Reading substitutions in a minibinder against a Pseudomonas MarR regulator

The target is a MarR family winged helix-turn-helix transcriptional regulator from Pseudomonas.

Target sequence: MLDLKSTTTQQIAMEAFFFGYQAFTAKADEMLARRGLSRVHHRILFFIAKYPGLSMKELLGYLGVSKQALNTPLRQLLEMNLVQSLAAEDDKRKRLLGFTAEGAKLEQALRREQAKLLQRVFNEAGETAVSGWLQVNQTLGHSRQSGTVEG

Starting binder sequence: SSNDLFDDDDEEDRRLYEAQRRELAEALRLRIEAIRSGASSLEIAYREAVAEMQAAKFGNEVVREVLAEVLQ

Modelled complex:
């Protein structure tokens, strides 16, 4: 039985969270590094997958970065033929982002590796632990979103 | 630059870039200090995670530039 108010329990939780994060990202980082890519590229690929037809302006908003910071990583993905930019049908000045065949394959491979890790960990930890983990992390996500008030 | 995808004359964009670049530099500096001072494995892991999160806002070239500046 854990003491939720204990500083020892809190420290163990922080340690587990940080080492778990590192384990979760490790394989994807290796796959990206072999292509000269990094976590910012993974984040770009993630949002393009999540929001088909994403504009460059929308991408900036989701990433929370400057245009200056996004310029080089996005250009790299375009030049490597992993992402493509197409004019919108209703506004030729509006550029919409999508995958090429090769970009889709890379994003799917990254997602598949992360899913494989989660499946292995979930099988080892068991349903009760996964339920608790989901509850804790979803509570954290809502707290950040609720606590991030304007100003 | 001739390779720019964006118009980079926006003052708000420049301020955001500079602020996030400073945050990366600070995160990298704190990581280095934790390692040099022999901090706990938890503190080093925390500093590494923060630095990686800040670095995820930039491409590798900028991260290498900032790291070099911090190490000077």
């Amino acid at each position: 039985m854990l003491d939720l108010k204990s500083t020892t329990t809190q420290q163990i939780a922080m340690e587990a969270f940080f080492f778990g994060y590192q384990a979760f990202t490790a394989k994807a980082d290796e796959m990206l590094a072999r292509r000269g890519l990094s976590r910012v590229h993974h984040r770009i690929l993630f949002f393009i997958a999540k929001y088909p037809g994403l504009s460059m302006k929308e991408l900036l908003g989701y990433l929370g970065v400057s245009k200056q910071a996004l310029n080089t990583p996005l250009r790299q993905l375009l030049e490597m033929n992993l992402v493509q930019s197409l004019a919108a049908e209703d506004d030729k000045r509006k550029r919409l982002l999508g995958f090429t065949a090769e970009g889709a394959k890379l994003e799917q491979a990254l997602r598949r590796e992360q899913a494989k890790l989660l499946q292995r960990v979930f099988n080892e930890a068991g349903e009760t632990a996964v339920s608790g983990w989901l509850q804790v992390n979803q509570t954290l996500g809502h707290s950040r979103q609720s606590g991030t008030v304007e100003g | 630059s001739s390779n720019d995808l964006f118009d980079d004359d926006d003052e708000e964009d420049r301020r955001l870039y500079e602020a996030q670049r400073r945050e990366l530099a600070e995160a990298l500096r704190l990581r280095i200090e934790a390692i040099r001072s022999g901090a706990s494995s938890l503190e080093i892991a925390y500093r590494e995670a923060v630095a990686e999160m800040q670095a995820a806002k930039f491409g590798n070239e900028v991260v290498r530039e900032v790291l070099a500046e911090v190490l000077q």

All structures and binding effects here are computed, and would take experiments to confirm.

The first mutant, K57H, is expected to be a weaker binder than the starting design, which remains the template. In the binder's second helix, lysine and histidine both rest against target V65, and binder F6 even picks up target L60, so the contacts leave the drop unexplained.

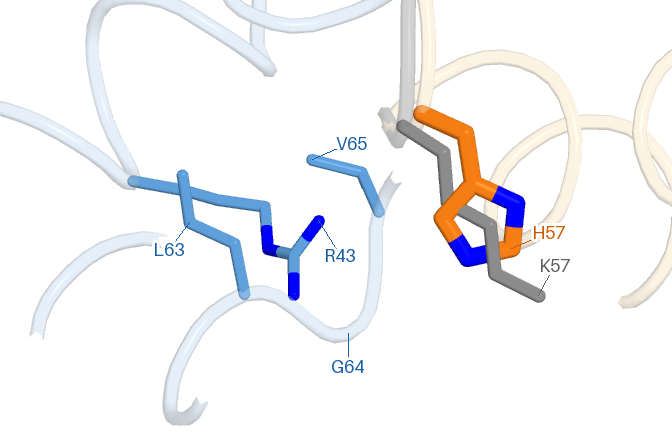
K57H near target R43, L63, G64 and V65, with the old side chain gray, the new one orange and target residues blue. The close-ups each come from a single predicted structure, whose polar contacts are dashed; the text counts only contacts that most of the models share.

D13E is strongly disfavored by the calculation, and no reliable complex emerges. In the template, binder D13 in the first helix lies against target S66 and K67 and hydrogen bonds to the backbone of K67 and Q68. Glutamate keeps the charge but adds a methylene, which probably carries the carboxylate past the spot where that backbone can hold it.

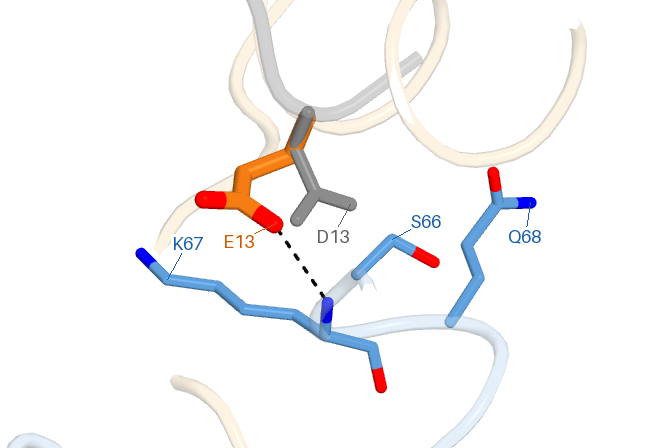
D13E with target S66, K67 and Q68.

Q20N/L42S/E48Q/E52L is expected to be a much weaker binder, and its placement is uncertain. Binder Q20 normally reaches the backbone of target G64, binder L42 covers target Q11 and E15, and binder E52 pairs with target R39, while binder E48 only grazes target Q22. The mutant shortens a hydrogen-bonding arm, shrinks a hydrophobic side chain and removes a salt bridge partner, any of which could matter.

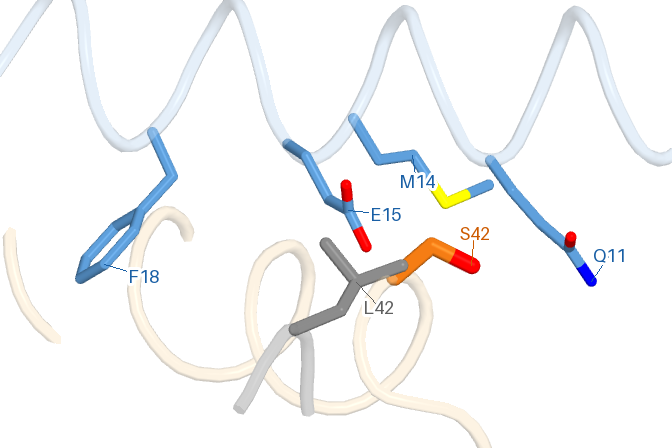
L42S with target Q11, M14, E15 and F18.

The calculation favors D9L, which becomes the template. The aspartate, in the binder's N-terminal loop, has no lasting contact, whereas leucine lies against target K67. Binder F6 also gains target L60, although binder D10 loses its salt bridge to K67. Much of a lysine side chain is hydrocarbon, and covering that stalk may be worth more here than the lost charge pair.

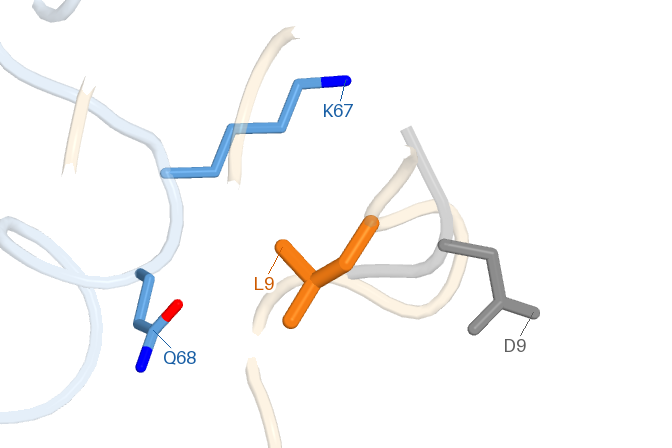
D9L with target K67 and Q68.

With L5P, the design is expected to be a weaker binder, so the template stays. Binder L5 spreads over target M56, N71, L74, R75 and L78, with a backbone hydrogen bond to N71. Proline, which is shorter and has no backbone NH, keeps only M56. Binder D4 gains a salt bridge to target R75, but binder N3 loses its bond to that arginine and binder F6 trades target L60 for L74. In this background the loop seems to settle less well.

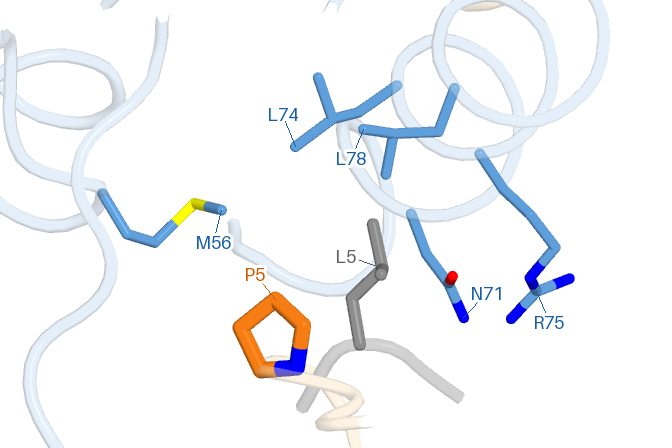
L5P with target M56, N71, L74, R75 and L78.

Y17K/A45V/E52V/F58Y is heavily disfavored by the calculation, with no convincing bound arrangement. In the template, binder Y17 lies on target Q68 and A69, binder F58 also touches A69, and binder A45 sits against target F18 and F19. Lysine gives up a flat ring, valine may crowd the alanine's space, and E52V removes the charge facing target R39. These effects cannot be separated.

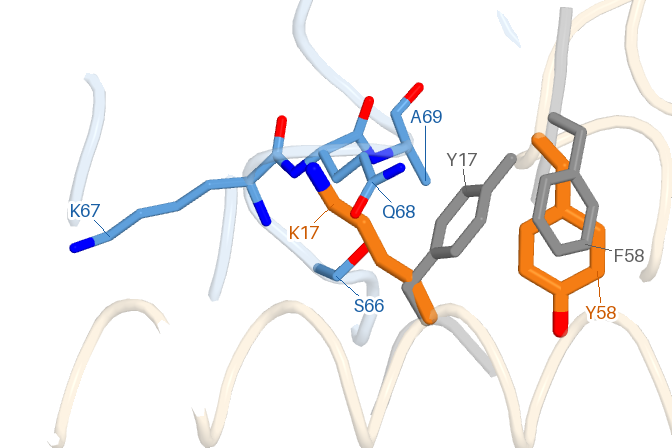
Y17K and F58Y laid onto the earlier design's pose, with target S66, K67, Q68 and A69.

L42F makes about no difference to predicted binding and is not kept. Leucine in the binder's second helix touches target Q11, M14, E15 and F18, while phenylalanine touches E15 and F19. This surface apparently accepts either large hydrophobic side chain.

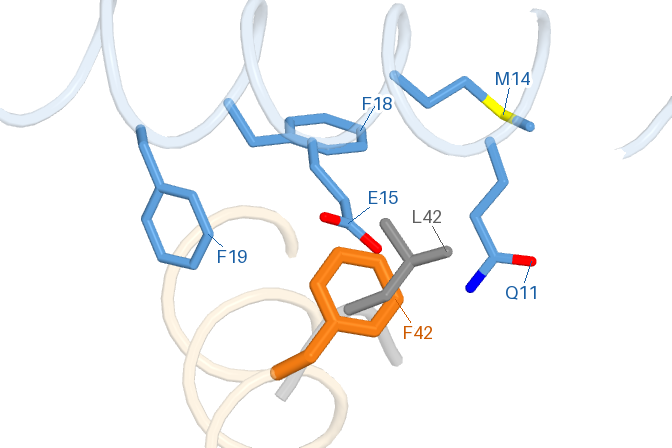
L42F with target Q11, M14, E15, F18 and F19.

L5P/L42F/A56S/G59T is expected to be a stronger binder and takes over as the template, with D9L retained. Binder S56 keeps the backbone hydrogen bond to target R43 and adds contact with R39. Binder T59 rests on target P73, which glycine only brushed. Binder F42 covers target Q11, M14 and E15, with a backbone hydrogen bond to E15.

This time binder P5 reaches target M56, N71, L74 and R75, binder F6 supplies a backbone hydrogen bond to N71, and binder D4 pairs with R75. There are losses too, including binder F58's contact with target A69. Since L5P alone was disfavored and L42F alone was neutral, the gain may come from A56S, G59T or the way the substitutions combine. None can be credited individually.

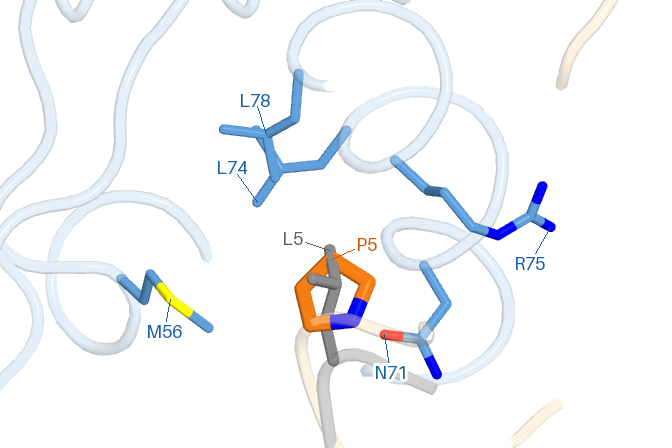
L5P with target M56, N71, L74, R75 and L78.

The calculation disfavors S1D, and it is dropped. Neither residue at the binder's N-terminus holds a steady contact, though binder D4 slips off target N71. Extra charge might disturb this already acidic loop, but the contacts offer little explanation.

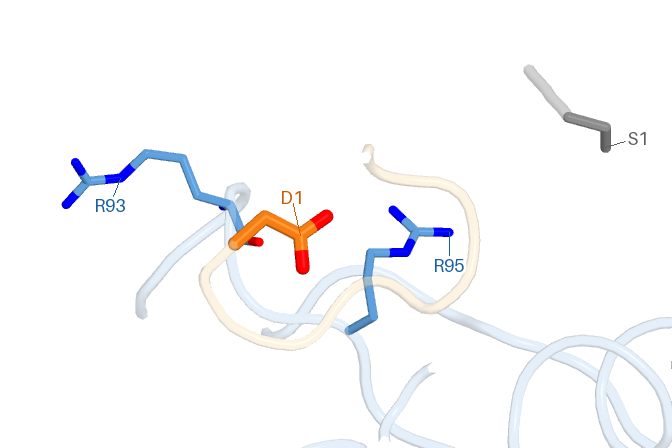
S1D near target R93 and R95, with the old binder laid onto the new pose.

E48Q is also expected to be a weaker binder than the template. Both side chains, in the binder's second helix, merely skim target Q22, and the loss appears elsewhere, between binder F6 and target L60. The negative charge may help indirectly, though no direct contact shows how.

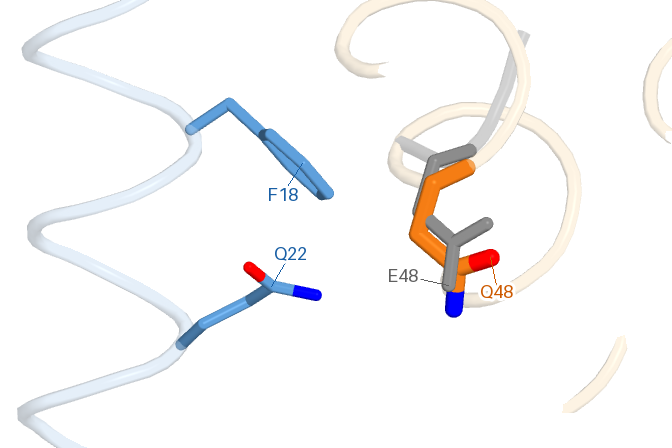
E48Q with target F18 and Q22.

D4E/F6N/E48V/A49H is strongly disfavored by the calculation. Binder F6 normally nestles among target M56, L60, K67, L70 and N71, whereas asparagine hardly reaches K67. Binder E4 lacks the aspartate's contacts with target N71 and R75, and binder P5 loses target N71, L74 and R75. Binder positions 48 and 49 keep much the same contacts, with target Q22 and F18 respectively. The loop is therefore the likelier problem, as a small polar group is a poor filler for a largely hydrophobic pocket.

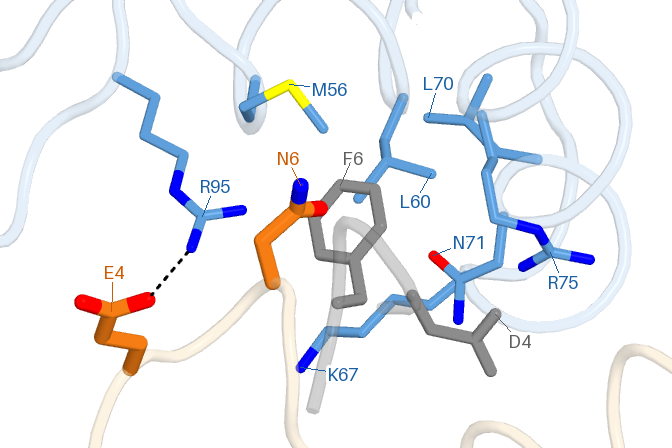
F6N and D4E with target M56, L60, K67, L70, N71, R75 and R95.

D8E/L9F/F42S/N60Q is expected to be a far weaker binder. Binder E8 exchanges the aspartate's salt bridge to target K67 for a backbone hydrogen bond, while binder F9 adds target N71 to K67 and Q68. Binder S42 hydrogen bonds to target E15 but leaves Q11 and M14 uncovered. At the binder's third helix, Q60 gives up the asparagine's hydrogen bonds to target S38. The new contacts apparently fail to make up for the lost coverage and polar pairings.

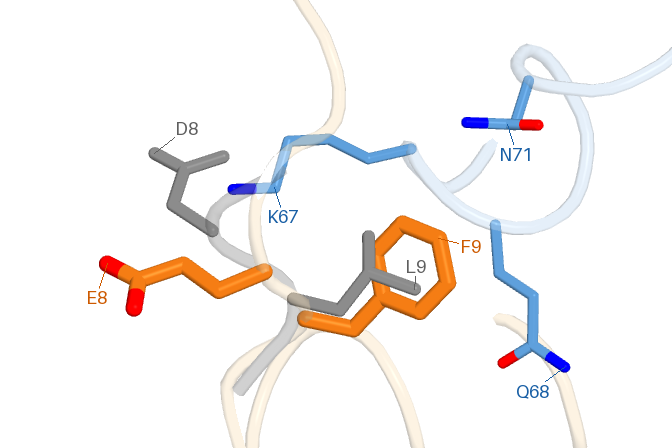
L9F and D8E with target K67, Q68 and N71.

The calculation strongly disfavors N3S/L16K/F42H/K57P and finds no dependable way to dock it. Binder N3 is only marginally near target R75, but binder L16 rests on target S66, binder F42 on target Q11, M14 and E15, and binder K57 on target V65. Two hydrophobic side chains become polar, and proline could distort the end of the second helix. The cause remains open.

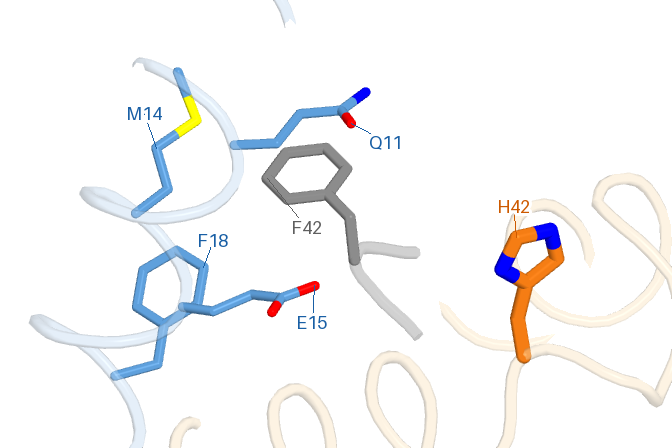
F42H laid onto the earlier design's pose, with target Q11, M14, E15 and F18.

P5I/Y17R/E48R/S56T is expected to be a much weaker binder, again without a trustworthy complex. It alters binder P5 on the target's L74 patch, binder Y17 on target Q68 and A69, binder E48 near target Q22, and binder S56 beside target R39 and R43. The added arginines may be unwelcome on a target surface that already carries several basic residues, though neither is tested alone.

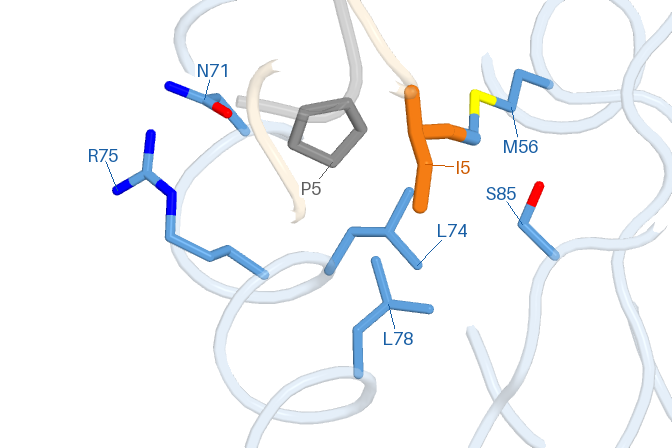
P5I with target M56, N71, L74, R75, L78 and S85.

D8T/R14E/Q20R/K57G is sharply disfavored by the calculation, and its position on the target is unresolved. Threonine cannot form binder D8's salt bridge to target K67, arginine may not reproduce binder Q20's bond to target G64, and glycine removes the side chain that lay on target V65. Binder R14 has only slight contact with target Q68, so its part is unclear.

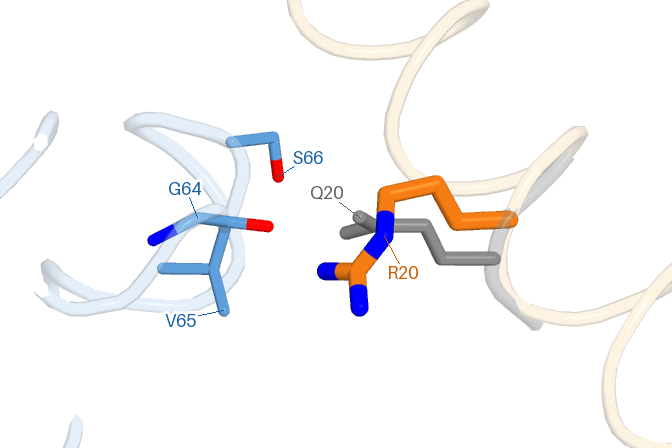
Q20R laid onto the earlier design's pose, with target G64, V65 and S66.

For D4E/P5F/R14N/L16I, the expectation is a weaker binder. Binder E4 again holds no steady contact, and binder F5 lies on target R75 and L78, giving up M56, N71 and L74. Binder N14 still only brushes target Q68, and binder I16 keeps target S66. That points toward the loop substitutions, without telling them apart.

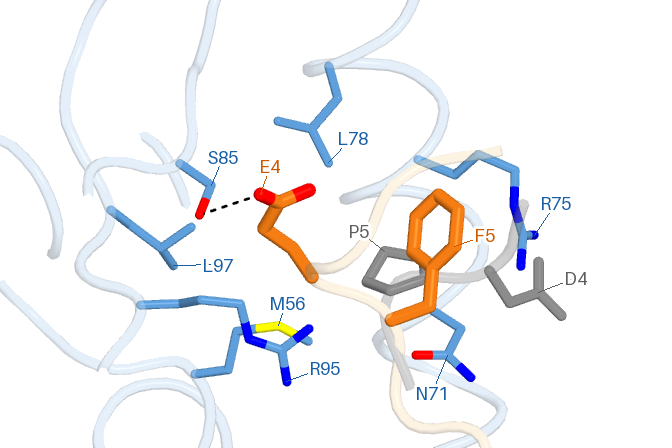
P5F and D4E with target M56, N71, R75, L78, S85, R95 and L97.

D7P is neither favored nor disfavored by the calculation, and the template is unchanged. Neither residue at this binder loop position stays in touch with the target. Neighboring D8 loses its salt bridge to target K67, which suggests that this pairing is not essential.

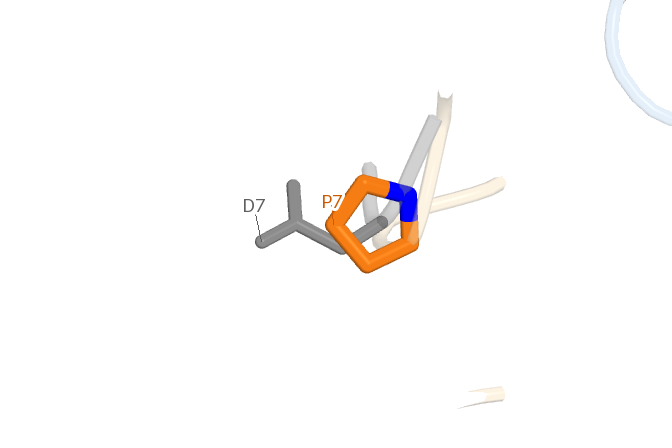
D7P, with no target residue close enough to be drawn.

F6M is expected to be a much weaker binder. Methionine touches only target N71, losing the ring's contacts with M56, L60, K67 and L70 and the backbone hydrogen bond to N71. Binder D4 and P5 also let go of N71, and D4 loses target R75. Hydrophobicity alone seems insufficient: the broad, rigid ring probably both fills the pocket and positions the surrounding loop.

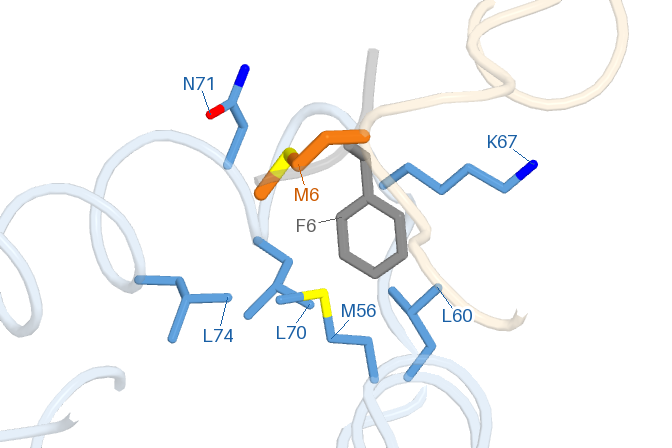
F6M with target M56, L60, K67, L70, N71 and L74.

The best design overall is L5P/D9L/L42F/A56S/G59T. It has a confidently modelled interface and is expected to be a much stronger binder than the starting design.

Final binder sequence: SSNDPFDDLDEEDRRLYEAQRRELAEALRLRIEAIRSGASSFEIAYREAVAEMQASKFTNEVVREVLAEVLQ

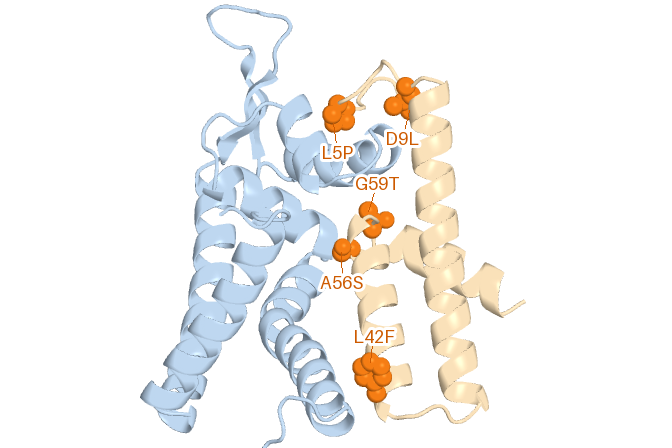
The whole final complex, with the target pale blue, the binder pale orange and side chains that differ from the start as orange spheres.

Against this target, the predictions most clearly favor phenylalanine at binder position 6, in the pocket around target M56, L60 and L70, and a short aspartate at binder position 13, against the backbone of target K67 and Q68. They also favor leucine over aspartate at binder position 9, along target K67. Binder position 42 accepts leucine or phenylalanine near target E15. Binder P5, S56 and T59 are supported only as a group with F42.

With less direct evidence, the predictions favor keeping binder D4 and E52 opposite target R75 and R39, binder Y17 on target Q68 and A69, and the hydrogen bonds from binder Q20 and N60 to target G64 and S38. They argue against replacing the ring at binder position 6, lengthening D13, or assuming that lightly engaged binder residues such as S1, E48 and K57 are free to change.